Mutating a minibinder against a Prevotellaceae bifunctional nuclease

The target was a bifunctional nuclease from Prevotellaceae.

Target sequence: MKIKLHYKSISEVVGVDDVGLITLLDEYEHRQLNIVCDKFVVDQIQLRDMGQDLDSHMLLPEALLALLHPTEEGKTFEIFISSVHKGEYVAELRMENDGHAVKLRAPDAVLLSIITHQPILIDERLMNFQSVPYQQHSKSMALPINTLSSKMIRKSLEKAIEEENYELASQLRDELNSRKDERS

Starting binder sequence: QLPAFLPLGADPDARKILKKAMKWQKKKREEFLEELAELDDEEMEELREFMRRYMSPWIVFNVRFDDEDEDEDDDDDEDEEELEFEEEEE

Folding the sequences together gives this model.
Amino acid sequence: MKIKLHYKSISEVVGVDDVGLITLLDEYEHRQLNIVCDKFVVDQIQLRDMGQDLDSHMLLPEALLALLHPTEEGKTFEIFISSVHKGEYVAELRMENDGHAVKLRAPDAVLLSIITHQPILIDERLMNFQSVPYQQHSKSMALPINTLSSKMIRKSLEKAIEEENYELASQLRDELNSRKDERS
Amino acid sequence: QLPAFLPLGADPDARKILKKAMKWQKKKREEFLEELAELDDEEMEELREFMRRYMSPWIVFNVRFDDEDEDEDDDDDEDEEELEFEEEEE
């Protein structure tokens, strides 16, 4: 079963350079899914989210979409988050006409969702294991370790060792090692 | 039985947020386990692989939003006059 998500907000992770956090909510705004992204995506989303006077039709994503959708109504694909692979949510643009799918990073899929005003769909079981109740106005975000960026993990590992939190350090090390094993 | 981690210097609300997240996750895992009673061996093996991939420990991070100077507290806490607000570099 698929759950509909919509973009709610973007924030920056305190203490880790150039890492952002996208918050998606379910239809009823009861649950949130947090997606780690890089600074480039933060900037691209903030540029559009803030409602600045932006000549957006000349930006690359919009220009390419105009080739696929010569009118503003050209919704020829759905946006679907299907899995986690090596710490990253994997997204697909699923073409409506023939079922062909194009894989992309989930942060880029969120950007497309914002531009096209389309919902993002996610597998229900994945949502159940990766989401938490929505915490409006919170300055803290709970994340599963299996979707942290390697930069976040290494920074957290450094702090865990300094704090002598060796249980946490062990879990973070295990996650980094598992990503290397999946390489093959 | 996955651990959850609260680093030093976390936001005062971080413990509450982590506790709510873990309670939610426990509920979802219990609901999922009830479904397992109805599965055959092949379905059970697929499900074990899913759990192995997605059963992860949790951690809390502090975050900040872009327009913090304009983000004067609009909620009920304005009466507390806690207007100090500063964006950390790093």

All structures and changes in binding described here were computed, not measured.

Round 1 tried A14F in the binder's first helix. Once it was in the sequence, predicted affinity was far lower. A14 had only grazed target S140, and with phenylalanine there the binder could not be placed reliably on the target. A large aromatic ring may not have fitted where a methyl group had sat. The starting design remained the parent.

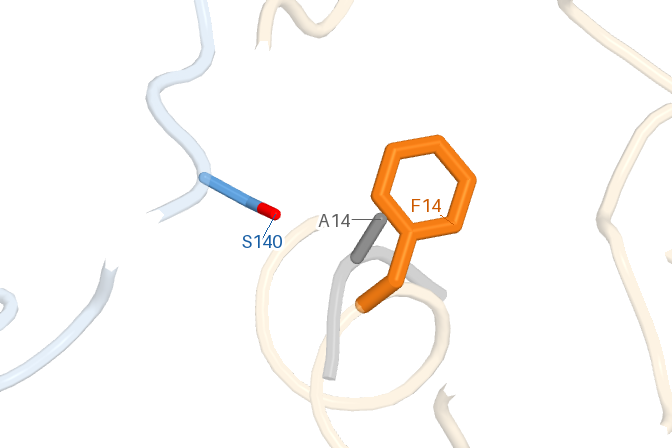
A14F beside target S140, with the old side chain in gray, the new one in orange and the target in blue. These views use one predicted model apiece and draw its polar contacts as dashes; only those that persist from model to model count as bonds in the text.

In round 2, R29K, further along that helix, made predicted binding no different. Arginine and lysine are both long and positively charged, and each only brushed target F129. Elsewhere, binder D66 lost contact with target Q46 at no evident cost. The mutation was not kept.

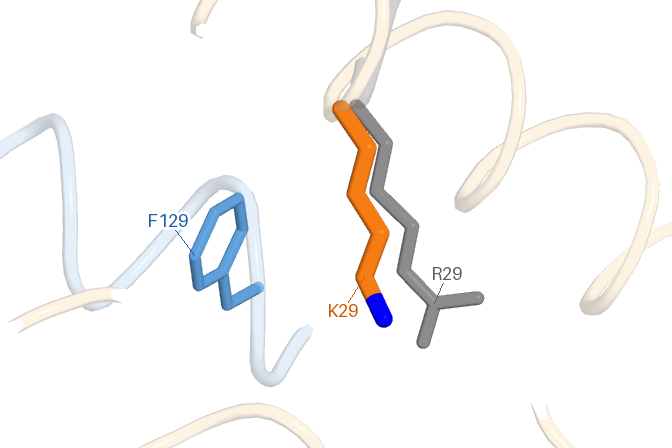
R29K beside target F129.

Round 3 introduced P57N, in the loop before the binder's strand, and the design became a weaker binder in the prediction. P57 had rested against target I145 and Q171. Asparagine kept the backbone hydrogen bond with I145 and hydrogen-bonded to Q171, but gave up the ring's packing; binder Q25 also lost its packing against target F129. Proline's nonpolar surface and rigidity were probably worth more than the new polar contact, and the parent stood.

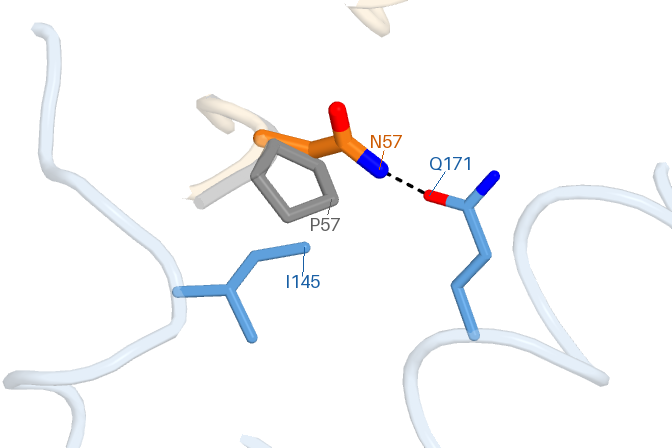
P57N with target I145 and Q171.

With S56F in the same loop, in round 4, predicted affinity was essentially unchanged. Serine had hydrogen-bonded to the backbone of target I145 and N146, whereas phenylalanine lay against those residues and target P144. Other contacts shifted both ways: binder P57 reached target L168, for example, while binder F5 left target E167 and Q171. Gains and losses seemed to cancel, and serine stayed.

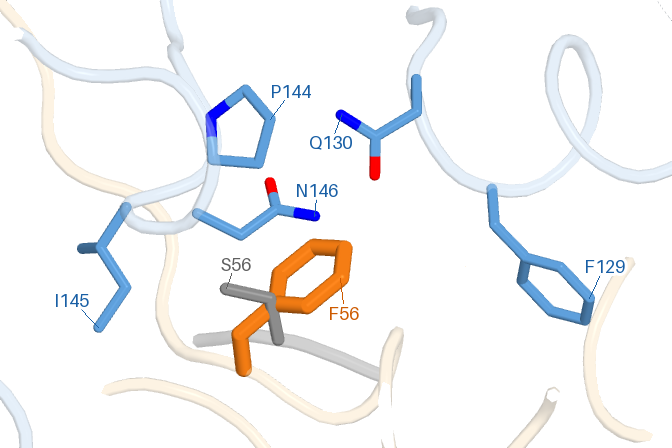
S56F with target P144, I145 and N146.

In round 5, I17V in the first helix made predicted binding much stronger. Isoleucine had contacted target Q135 and S140. Valine kept those contacts, reached target M141 and formed a hydrogen bond to Q135 through its own backbone. Binder D13 also gained a hydrogen bond to target S138, and binder F32 met target R125. Valine is branched and nonpolar like isoleucine but a carbon smaller, which may have let the helix settle closer. This variant became the parent.

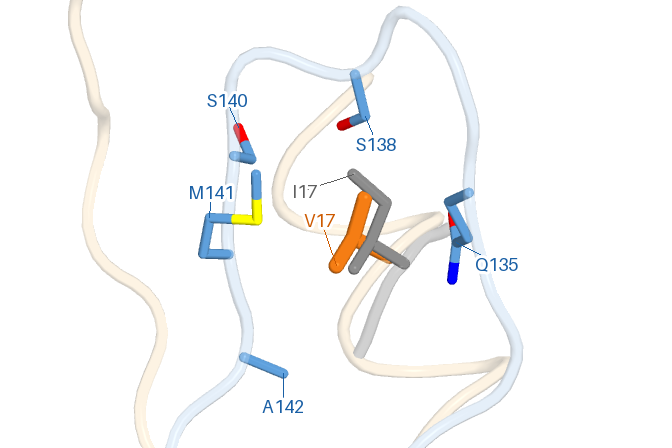
I17V with target Q135, S138, S140 and M141.

Once M55A was introduced in round 6, in the loop after the second helix, the design was predicted to be a tighter binder. Methionine had leaned on target F129, while alanine made no lasting contact with the target. Binder R29, however, now lay against F129 and hydrogen-bonded to its backbone. Removing a long, flexible side chain may have allowed another residue to engage the same spot more favorably. The parent now carried I17V+M55A.

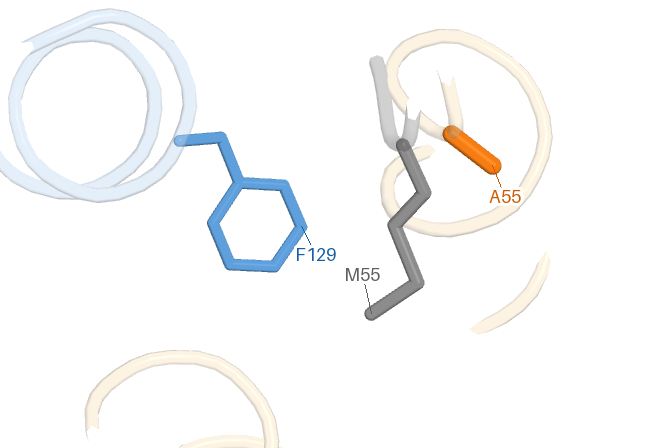
M55A beside target F129.

Round 7 placed F65G just beyond the strand, and predicted affinity stayed about level with the new parent's. The ring had covered target I10 and S11, which glycine hardly reached. Binder V63 traded target S11 for S140, and binder D13 gained a hydrogen bond to the backbone of target K139. Either the ring contributed little or these adjustments made up for it. F65 was retained.

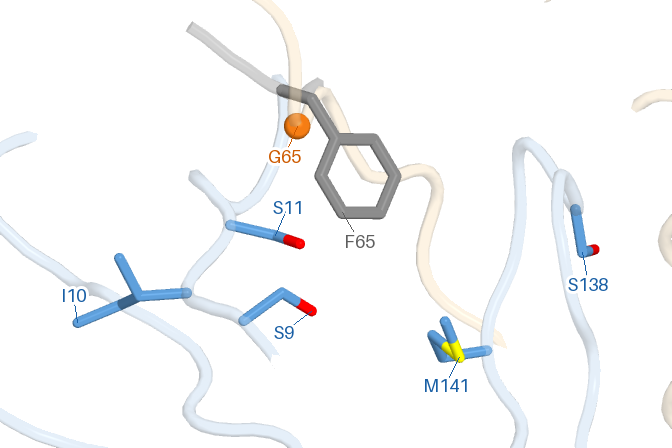
F65G with target S9, I10 and S11.

In round 8, D67G in the binder's acidic tail made no real difference to computed binding. Neither aspartate nor glycine held a persistent contact with the target, so there was probably little to gain or lose here. Binder R64 slipped away from target V14 without an apparent penalty, and the parent was unchanged.

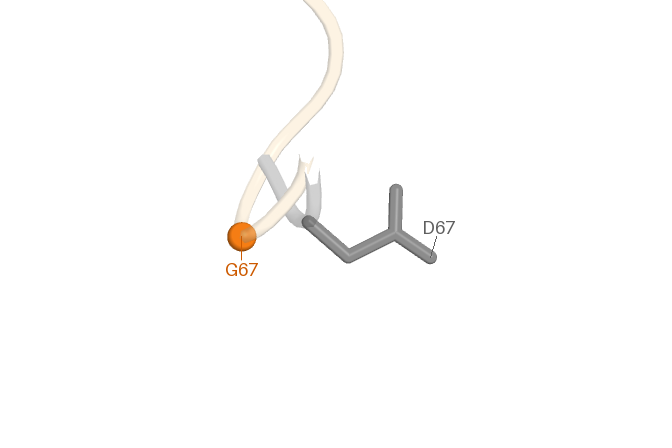
D67G, with no target residue near enough to be drawn.

When round 9 brought Y54N into the second helix, the design became a weaker predicted binder. Tyrosine had nestled among target V84, L126 and F129 while hydrogen-bonding to the V84 backbone. Asparagine kept only the F129 contact. Hydrogen bonds from binder L8, R29 and R53 to the target also disappeared. Although polar, asparagine was probably too short to replace a side chain that both covered a nonpolar patch and reached the backbone beyond it. The mutation was dropped.

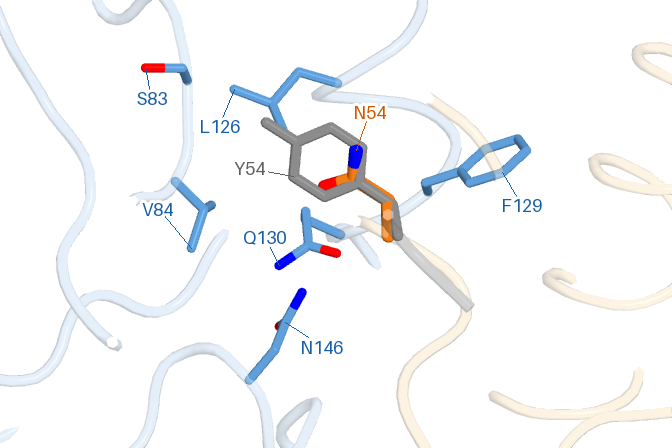
Y54N with target V84, L126 and F129.

Once R64D was in the strand, in round 10, predicted affinity was about the same. The backbone hydrogen bond with target E12 survived, although contact with target V14 was lost and binder V63 left target S11. Reversing a charge beside a glutamate might seem costly, but the starting design's salt bridge from R64 to E12 was already absent in this parent. The position appeared to work mainly through its backbone, and arginine stayed.

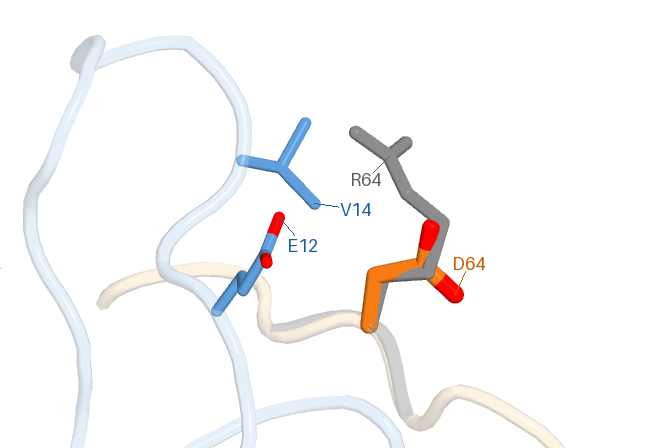
R64D with target E12 and V14.

In round 11, W58F at the start of the strand made predicted binding much weaker. Tryptophan had spanned target Q130, V132, A142, L143 and P144, and phenylalanine reached all but Q130. Binder L8 also lost its backbone hydrogen bonds to target K159 and E163, and binder V17 left target Q135. New contacts at binder V17, W24 and I59 did not compensate. The larger indole may have been needed to fill this site and seat the rest of the binder, so W58 was kept.

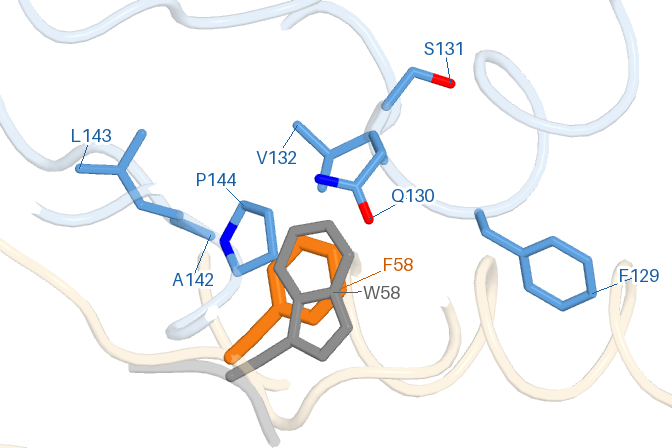
W58F with target Q130, V132, A142, L143 and P144.

Round 12 introduced V17N in the first helix, and the design became a far weaker binder in the prediction. Asparagine still touched target Q135 and added hydrogen bonds to target S138 and S140, while binder R29 lost its bond to the backbone of target F129. These contacts alone did not explain so large a drop. Together with round 5, the result suggested a preference for a compact nonpolar group, perhaps because burying an amide cost more in lost hydration than its new bonds repaid. Valine remained.

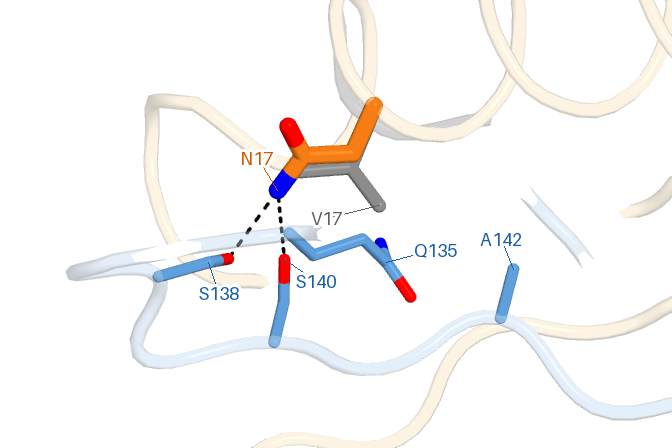
V17N with target Q135, S138, S140 and A142.

With W24F in the first helix, in round 13, expected affinity was effectively unchanged. Tryptophan had lain against target R31 and P133; phenylalanine held on to both and also touched target S131 and V132. The same substitution had been costly at binder position 58, but here a smaller aromatic ring seemed sufficient. It was not carried forward.

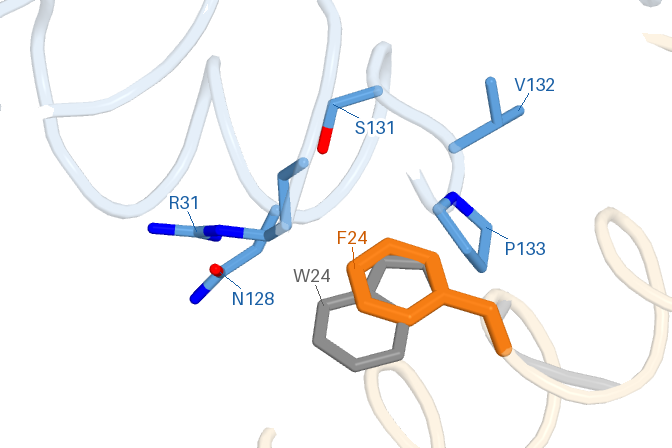
W24F with target R31, S131, V132 and P133.

In round 14, D66N in the tail left modelled binding much as it was. Aspartate had only skimmed target Q46, and the neutral asparagine settled against it more fully, while binder V17 lost contact with target Q135. The charge at this peripheral position appeared to matter little, and the parent stood.

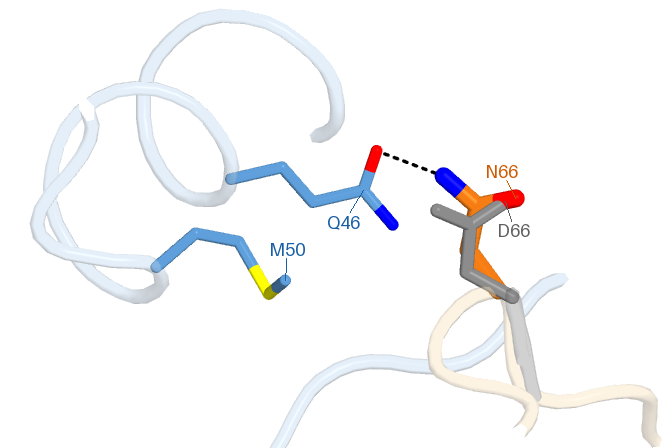
D66N with target Q46 and M50.

Once R53V entered the second helix in round 15, the design was predicted to be a weaker binder. Arginine had hydrogen-bonded to the backbone of target V84. Valine, whose side chain cannot make such a bond, instead contacted target L126 and Q130. The new packing apparently did not replace the long polar reach of arginine, and valine's lower preference for helices may have added to the cost. R53 was retained.

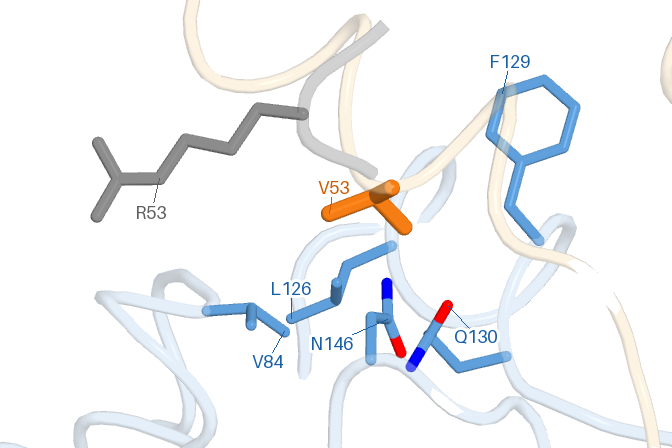
R53V with target V84, L126 and Q130, the old binder laid onto the new pose.

Round 16 put Q25K into the first helix, and predicted affinity was far lower. Glutamine had rested on target F129 and hydrogen-bonded to the backbone of target N128 and S131. The lysine variant gave no trustworthy bound arrangement, so its contacts could not be read. An amide can both donate and accept hydrogen bonds, whereas lysine only donates and brings a charge, which probably suited this site poorly. The mutation was discarded.

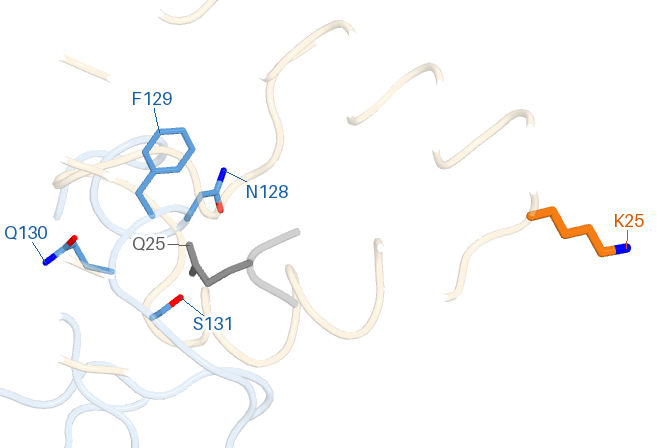
Q25K with target N128, F129 and S131, the variant laid onto the parent's pose.

In round 17, F5Y in the N-terminal loop made predicted binding neither stronger nor weaker. Tyrosine preserved the ring's contacts with target E167, L168 and Q171 and added a hydrogen bond to E167. Such a bond may gain little when water can satisfy both partners equally well. The parent kept phenylalanine.

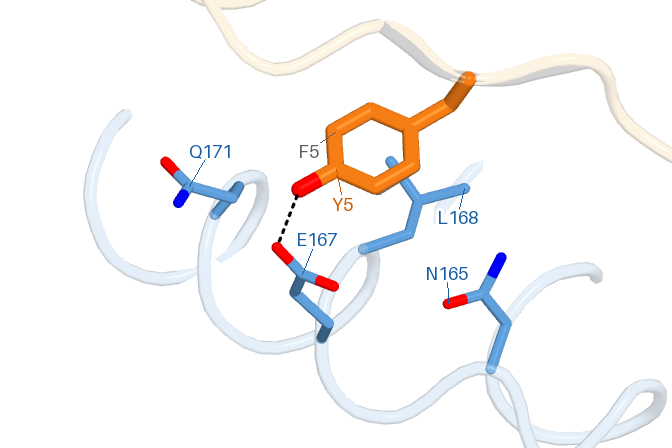
F5Y with target E167, L168 and Q171.

When N62H was introduced into the strand in round 18, the design became a weaker binder in the model. Histidine kept the backbone hydrogen bond and packing with target V14 and added contact with target S140. Binder A55, W58 and V60 gained contacts too, so the local picture did not explain the decline. The cost may have arisen further away, where binder F5 left target E167 and Q171 and binder L8 lost its backbone hydrogen bond to target K159. Asparagine stayed.

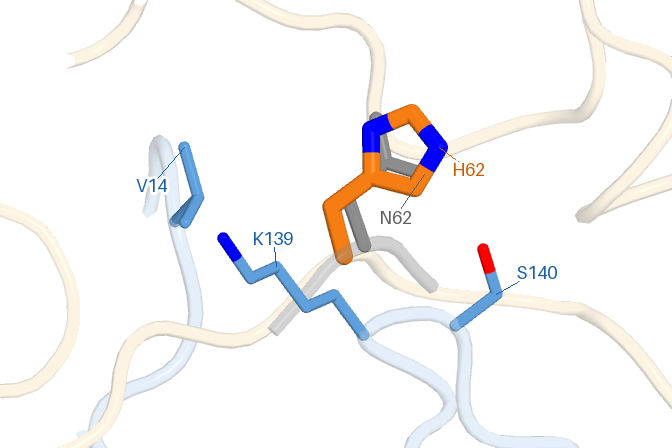
N62H with target V14, K139 and S140.

The best design overall was I17V+M55A. It was predicted to bind much more strongly than the starting design, and its interface was modelled with confidence.

Final binder sequence: QLPAFLPLGADPDARKVLKKAMKWQKKKREEFLEELAELDDEEMEELREFMRRYASPWIVFNVRFDDEDEDEDDDDDEDEEELEFEEEEE

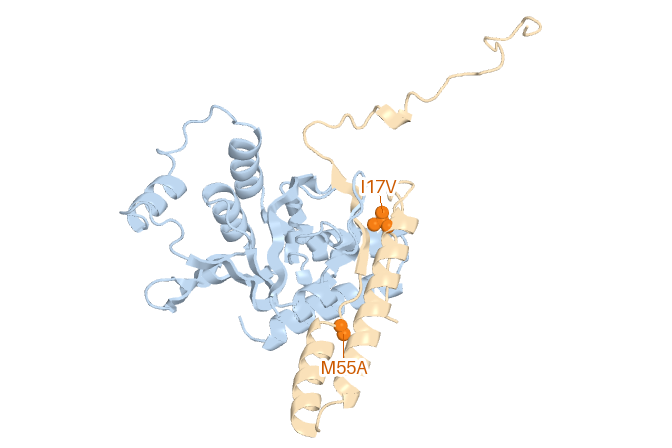
The whole final complex, with the target in pale blue, the binder in pale orange and the side chains of binder V17 and A55 as orange spheres.

The predictions favored a binder whose residues 57 to 64 paired backbone to backbone with the target, meeting K139, M141, L143 and I145 on one side and E12 and V14 on the other. Along this binder segment they preferred proline to asparagine at 57, a full tryptophan ring at 58, and asparagine to histidine at 62. The nonpolar binder residues I59, V60, F61 and V63 also lined the interface, although they were never mutated.

In the binder's helices, the predictions favored a compact nonpolar valine at 17 near target Q135, and a neutral glutamine at 25 bonding to the target backbone around F129. They also favored the long hydrogen-bonding side chains of binder R53 and Y54, which reached the backbone of target V84, followed by a small alanine at 55. Either aromatic ring tried at binder positions 5 and 24 served, and the mutations tried at 29, 56 and 64 to 67 made little difference.

For predicted affinity, the changes to avoid were a bulky ring at binder position 14, a polar amide at 17, a positive charge at 25, and shorter side chains at 53, 54 or 58. Extra hydrogen bonds or contacts were no guarantee of improvement: the predictions favored trimming the nonpolar side chains at 17 and 55 while leaving the anchoring residues intact.